Q: The target is the archaeal DNA/RNA-binding protein Alba: MSSVRSDIIYIGKKPLMTYVTSAIIQLATLPIITIKARGQSMGVAIDVSQIVLRKTKPAFSIADIKIGSESLVSSDGRNRDVSTIDISIKRNTP

The starting nanobody, numbered sequentially along its chain, is: QVQLQESGGGLVQAGGSLRLSCAASGSISSIIVMGWYRQAPGKEREFVAAIIKGGSKEYADSVKGRFTISRDNAKNTVYLQMNSLKPEDTAVYYCAVISLGDDFSLYWGQGTQVTVSS

In silico complex, binder last:
């Protein structure tokens, strides 16, 4: 369960290649995964997606990209709006 | 199309070391990831370490600094050097391989038991 059934990868503070490895491993058992990031992590999400596609070419492609915004409560209790990105990667059909 | 043979498990005292090996054969030219997972009784299988084609290595936080993954390309073998072992490391360790082959496939070994006594 801890990553075998998970179809969402949240980008945080780990090294970029940690997320790439997790994504590739998940795509071995799942037909689609979604990489989610907020704020300054969105560039990392894009990089992760592109490295995954390059390393697995031509097995997968981008299925969808959703850009949005959400309200978060910061450590000082104030609301802040941050940009979000969801990048979905799917297995290509033969 | 990929066959995996694991070895190196066993019983060891806390603080000790073990080295696991997993040899891959068959359609090995398409392998992009070699790595290790583990599963303790009553728990779900969890990622331990992986090495990606090109040499980048990734570790679970719980094993960083204690475990080292390496690959012998000539033998198509991945190793997991496990140092400073703790009772919490007790689990069945599974070799895992991802191949790009015709059908982007995940292959698992049969598992090898590692038991760390207090």
């Amino acid at each position: 369960m801890s990553s075998v059934r998970s179809d969402i990868i949240y980008i945080g503070k780990k090294p970029l290649m940690t997320y790439v490895t997790s994504a590739i491993i998940q795509l071995a058992t799942l037909p689609i995964i979604t990489i989610k990031a907020r704020g300054q992590s969105m560039g990392v999400a894009i990089d992760v997606s592109q490295i995954v596609l390059r390393k697995t070419k031509p097995a997968f492609s981008i299925a969808d990209i959703k850009i949005g915004s959400e309200s978060l409560v910061s450590s000082d209790g104030r609301n802040r709006d941050v940009s979000t990105i969801d990048i979905s990667i799917k297995r290509n059909t033969p | 199309q990929v066959q995996l043979q694991e070895s190196g498990g066993g019983l060891v005292q806390a603080g000790g070391s073990l080295r696991l090996s997993c040899a891959a054969s068959g359609s090995i030219s398409s392998i992009i990831v070699m790595g290790w997972y583990r599963q303790a009784p009553g728990k779900e299988r969890e990622f331990v370490a992986a090495i990606i084609k090109g040499g980048s290595k990734e570790y679970a936080d719980s094993v960083k600094g204690r475990f080292t993954i390496s690959r012998d390309n000539a033998k198509n073998t991945v190793y997991l050097q496990m140092n400073s072992l703790k009772p919490e490391d007790t689990a069945v360790y599974y070799c895992a391989v991802i191949s790009l082959g015709d059908d982007f496939s995940l292959y698992w070994g049969q598992g090898t038991q590692v038991t760390v006594s207090s």

A: All structures and outcomes here come from computer modelling, and none is a laboratory measurement.

Q: The first mutant is A50T, in the nanobody's CDR2, where alanine grazes the target's T21. What happens?

A: It is predicted to bind worse, and has no reliable placement on the target. Threonine's branched side chain may need more room than this spot offers.

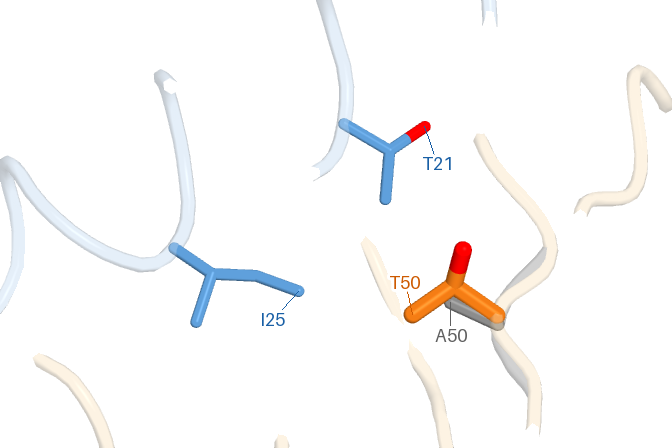
A50T is overlaid on the earlier pose near target T21 and I25, with the old side chain gray, the new one orange and target residues blue. Dashes in these pictures mark polar contacts in a single prediction; the text goes by what most predictions agree on, which may be fewer bonds.

Q: What about K53D+D102G? In CDR2, K53 brushes the target's K55, while D102 in CDR3 has no stable contact.

A: The pair brings a predicted gain and becomes the best design so far. D53 also brushes K55, and G102 makes no lasting contact. Replacing a positive charge with a negative one beside a lysine plausibly helps, but neither substitution is tested alone.

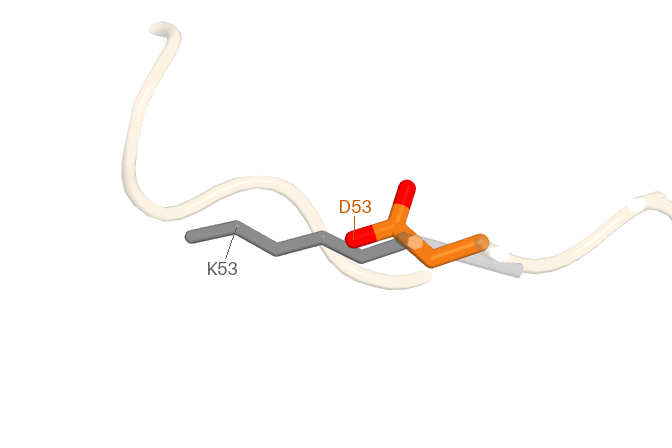
K53D is shown with no target residue close enough to draw.

Q: On that background, what does L100P do? This CDR3 leucine rests against the target's T56.

A: It is predicted to be neutral and is not kept. Proline only skims the target's K55, while the binder's F104 gains contact with target I24, perhaps offsetting the loss.

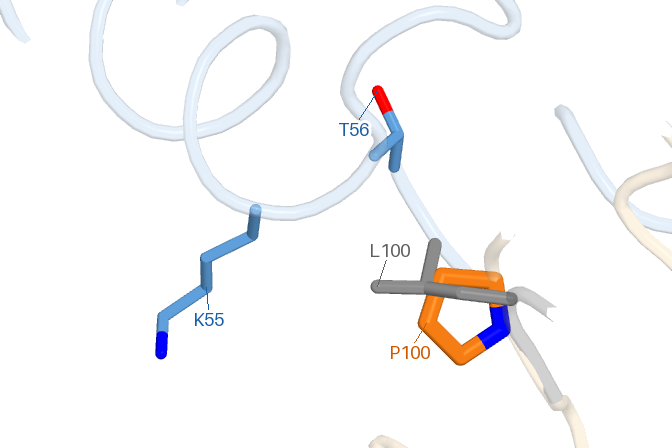
L100P is shown with target K55 and T56.

Q: I98, also in CDR3, sits against the target's I24, I25 and A28. How does I98Y fare?

A: Predicted binding is weaker, with no dependable pose. Isoleucine suits this nonpolar helix surface, and tyrosine's long, hydroxyl-tipped ring probably fits it poorly.

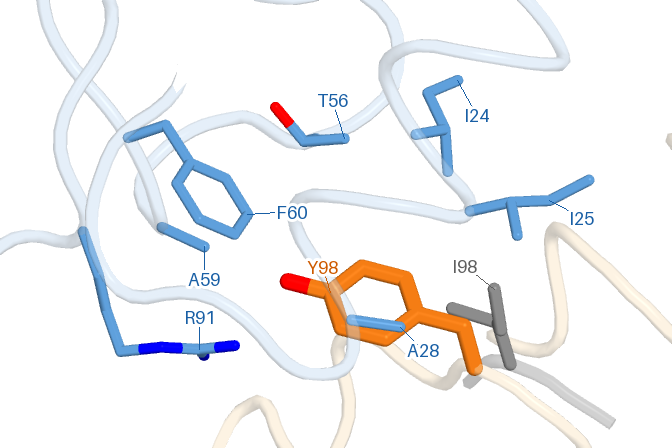
I98Y is shown with target I24, I25, A28, T56, A59, F60 and R91.

Q: And L100E, replacing the leucine that meets the target's T56?

A: That is a predicted loss, and the binder's position becomes uncertain. A carboxylate may be costly where leucine made a nonpolar contact, even with the target's K55 nearby.

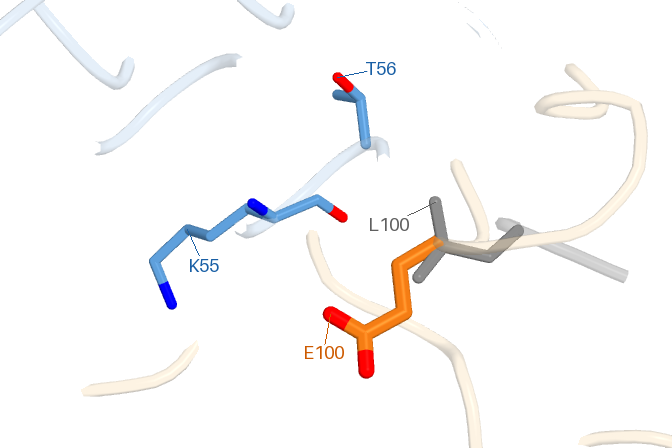
L100E is shown with target K55 and T56.

Q: What if the same leucine against target T56 becomes aromatic, in L100F?

A: This is predicted to be deleterious, again without a trustworthy pose. Since proline is tolerated, the site seems to prefer compact nonpolar side chains.

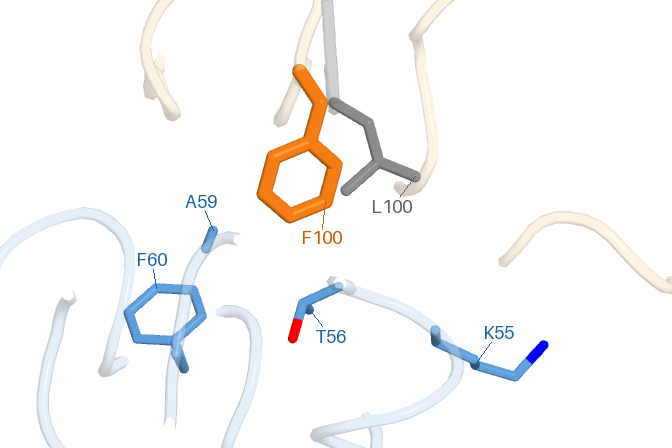
L100F is shown with target K55, T56, A59 and F60.

Q: In CDR3, D103 forms a backbone hydrogen bond with the target's R91. What does D103S do?

A: Predicted binding is essentially unchanged, so aspartate stays. Serine has no persistent target contact, while the binder's F104 picks up target I24. The hydrogen bond seems dispensable in this setting.

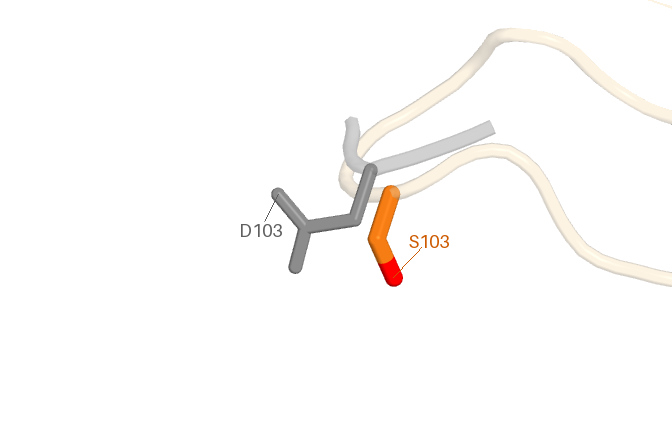
D103S is shown with no target residue near enough to include.

Q: Next is F104V. This CDR3 phenylalanine lies against the target's L27, A28, T56, A59 and F60, with a backbone hydrogen bond to R91.

A: It is predicted to destabilize the complex, and no clear pose emerges. Valine is hydrophobic but probably too short to reach across this largely nonpolar pocket.

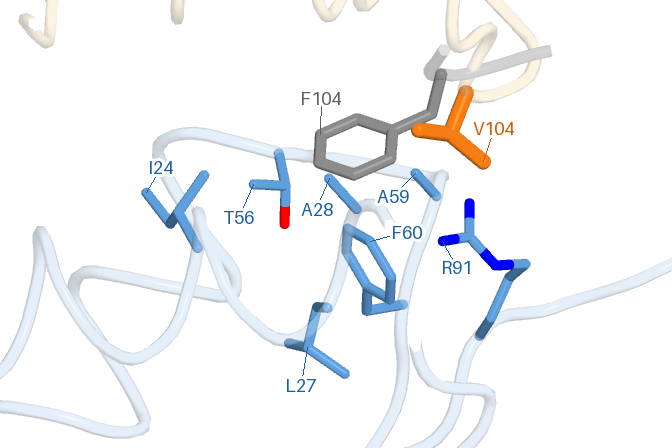
F104V is shown with target I24, L27, A28, T56, A59, F60 and R91.

Q: In CDR2, E58 lightly touches the target's T18, T21 and S22. What comes of E58T?

A: It is predicted to be beneficial and joins K53D+D102G in the best design so far. Threonine grazes target M17, T18 and T21, and the binder's I52 loses its contact with T21. These contacts don't explain the gain, though a short, uncharged residue may sit more easily beside the helix.

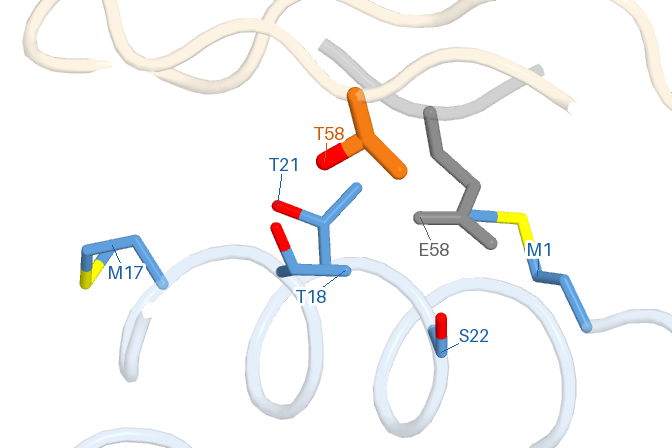
E58T is shown with target M1, M17, T18, T21 and S22.

Q: What does T58H do to that threonine, with its light contacts to target M17, T18 and T21?

A: The predicted loss is large, although histidine presses more closely on the target's T18 and T21. Closer contact need not be favorable, and the ring may crowd the helix.

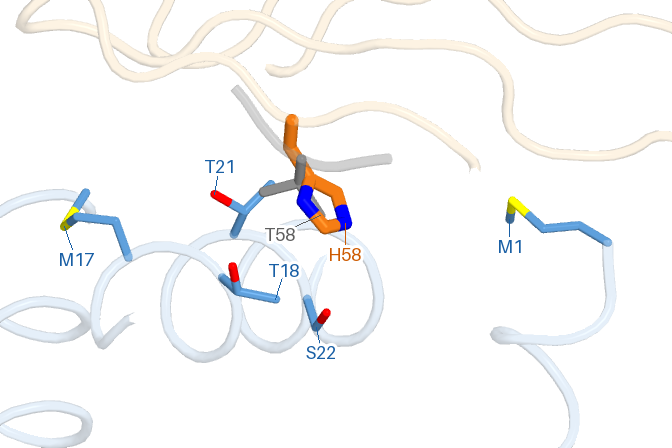
T58H is shown with target M1, M17, T18, T21 and S22.

Q: How about I32T+T58Q? I32 in CDR1 skims the target's I24, K55 and T56, and T58 skims M17, T18 and T21.

A: This mutant is predicted to bind worse. T32 makes no stable contact, while Q58 hydrogen-bonds to the target's S22 and the backbone of T18. The binder shifts, gaining contacts with target I25 and T29 through Y37 and A50, but losing those of I52 and D53 with K55 and of S56 with M17. That trade may be the cost, though neither substitution can be singled out.

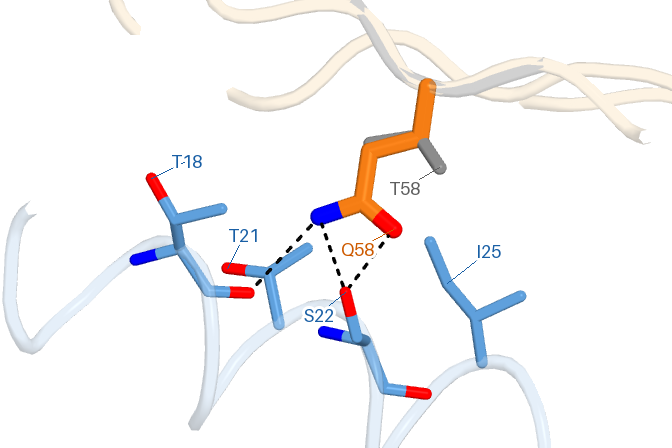
T58Q is shown near target T18, T21, S22 and I25, with the old binder overlaid on the new pose.

Q: What happens with F104S, where the ring contacts the target's L27, A28, T56, A59, F60 and R91?

A: Predicted binding is far weaker, and the binder has no well-defined placement. Small, polar serine would leave the pocket mostly empty, which fits its faring even worse than valine.

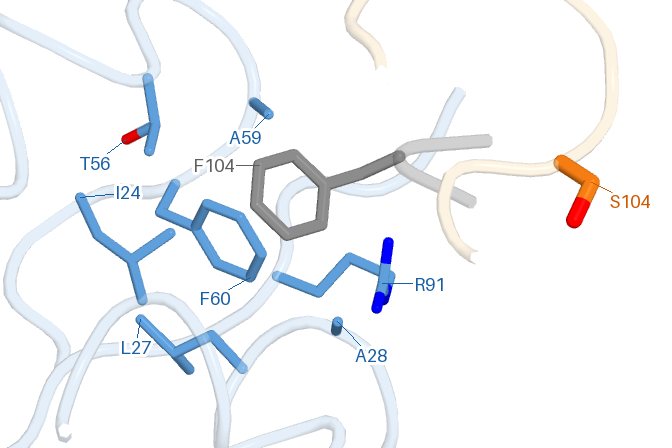
F104S is overlaid on the earlier pose with target I24, L27, A28, T56, A59, F60 and R91.

Q: And A50L+I98M? A50 brushes the target's T21 and I25, and I98 lies on I24, I25 and A28.

A: Together they are predicted to destabilize the complex severely, leaving no reliable pose. Leucine may overfill position 50, or flexible methionine may fit less snugly than isoleucine. Their effects cannot be separated.

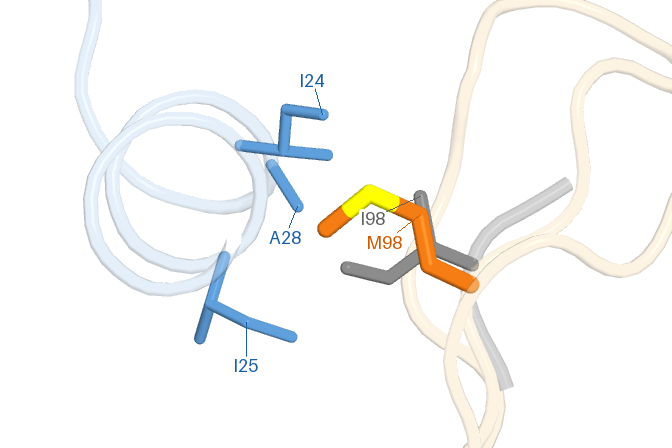
I98M is shown with target I24, I25 and A28.

Q: What does I98F make of that isoleucine's contact with target I24, I25 and A28?

A: It is predicted to be deleterious. The ring meets the target's A28 and F60 instead, and the binder moves. Its A50 and T58 gain target I25 and its I52 gains T21, but S56 leaves M17, and D53 and D103 lose their backbone hydrogen bonds to K55 and R91. As with tyrosine, the ring seems too bulky for isoleucine's place.

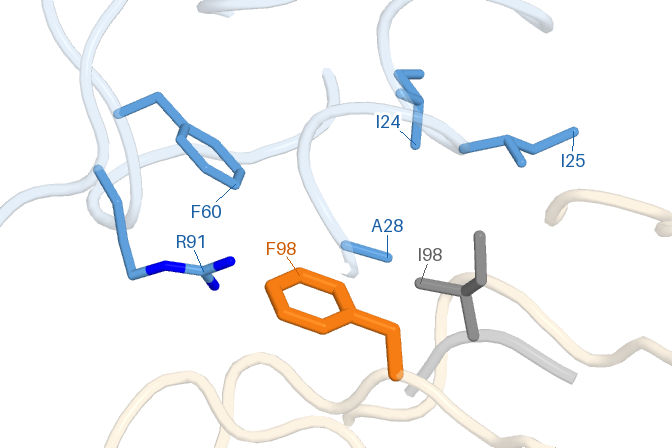
I98F is shown with target I24, I25, A28, F60 and R91.

Q: What about D103W, at the aspartate with the backbone hydrogen bond to target R91?

A: The result is a predicted loss. Tryptophan keeps that bond and spreads over the target's P58, A59, N92, T93 and P94, while the binder's F104 gains I24. The contacts don't account for the outcome. Lost charge alone is an unlikely cause, since serine is tolerated, so bulk may matter.

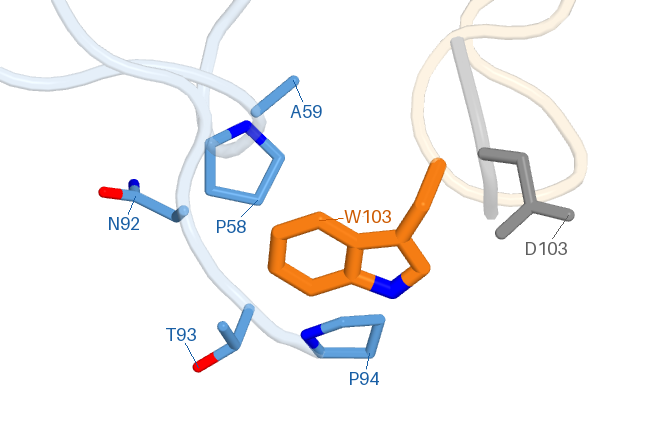
D103W is shown with target P58, A59, N92, T93 and P94.

Q: How does F104L fare, replacing the ring among the target's L27, A28, T56, A59, F60 and R91?

A: It is predicted to bind far better and becomes the best design so far. Leucine retains target L27, A28, T56 and F60. Next door, the binder's D103 exchanges its backbone hydrogen bond for close contact and a salt bridge with R91. Leucine probably fills the pocket better than valine or serine, while leaving more room than phenylalanine for that charge pair.

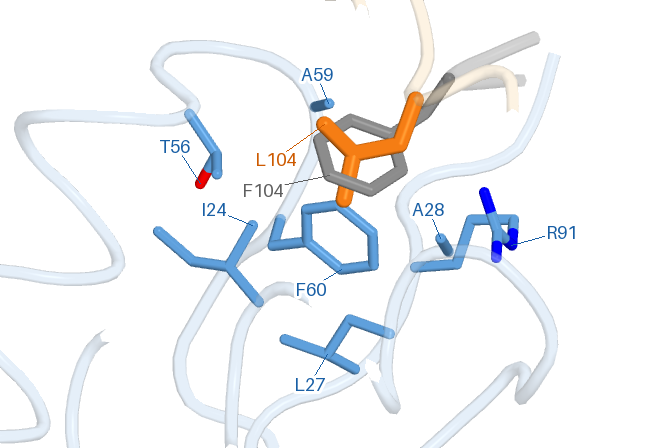
F104L is shown with target I24, L27, A28, T56, A59, F60 and R91.

Q: L106 in CDR3 just reaches the target's A28 and T29. What does L106M change?

A: It is predicted to be neutral, so leucine remains. Methionine sits more firmly on target A28, but this seemingly peripheral contact appears to add little.

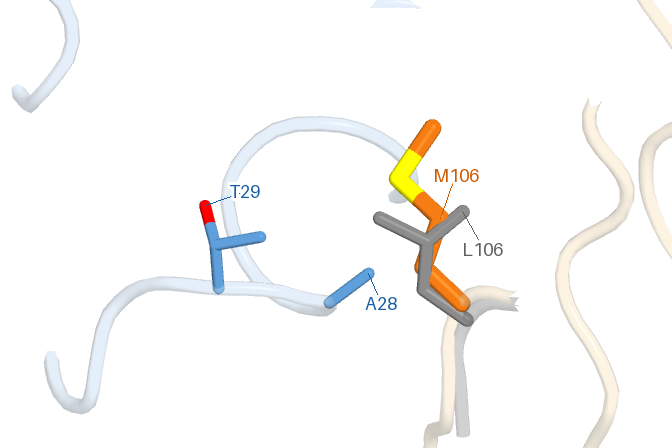
L106M is shown with target A28 and T29.

Q: And I98N, at the isoleucine facing target I24, I25 and A28?

A: It is predicted to bind much worse, with no dependable pose. Asparagine is close to isoleucine in size, but its amide would probably lack hydrogen-bond partners on this nonpolar patch.

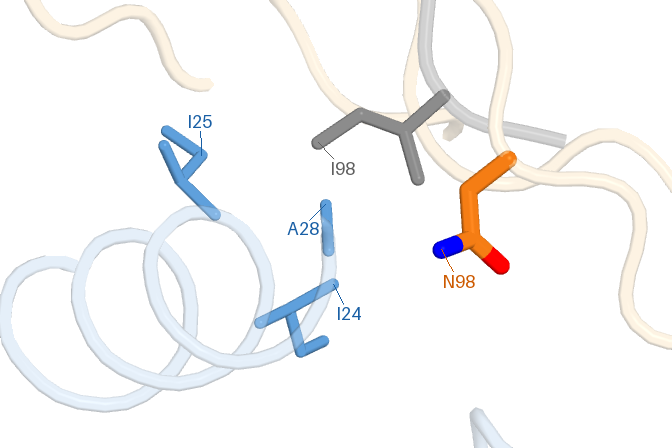
I98N is shown with target I24, I25 and A28.

Q: Which design is best overall?

A: It carries K53D+E58T+D102G+F104L, has a confidently modelled interface, and is predicted to bind far better than the starting nanobody: QVQLQESGGGLVQAGGSLRLSCAASGSISSIIVMGWYRQAPGKEREFVAAIIDGGSKTYADSVKGRFTISRDNAKNTVYLQMNSLKPEDTAVYYCAVISLGGDLSLYWGQGTQVTVSS

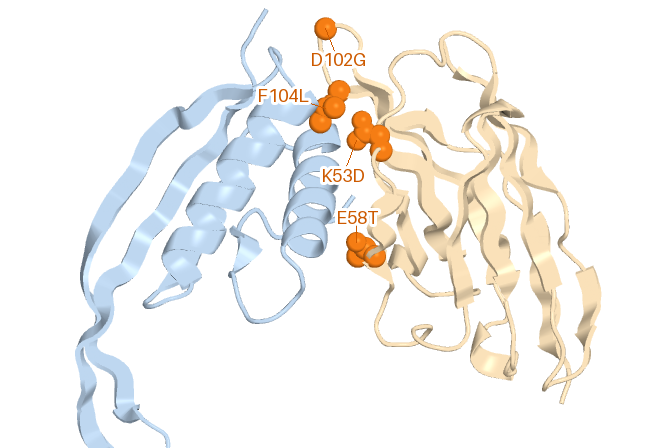
The final complex shows the target in pale blue and the binder in pale orange, with side chains that differ from the start as orange spheres.

Q: What does this target want from a binder?

A: The predictions favor a hydrophobic core of closely matched size, built from CDR3. Binder I98 covers the target's I24, I25 and A28, and every replacement tried there fares worse. Position 104 does best with leucine against target L27, A28, T56 and F60. Position 100, beside target T56, accepts leucine or proline.

Around that core, the favored design pairs acids with the target's basic residues. Binder D53 forms a salt bridge and a backbone hydrogen bond with K55, and D103 forms a salt bridge with R91, though neither bridge is tested in isolation. In CDR2, I52 contacts target M17 and K55, S56 contacts M17, and small residues are preferred, with alanine at 50 and threonine at 58.

The predictions argue against aromatic rings at binder positions 58, 98, 100 and 103, asparagine at 98, glutamate at 100, and side chains as short as valine or serine at 104. On this surface, fit appears to matter more than added contacts.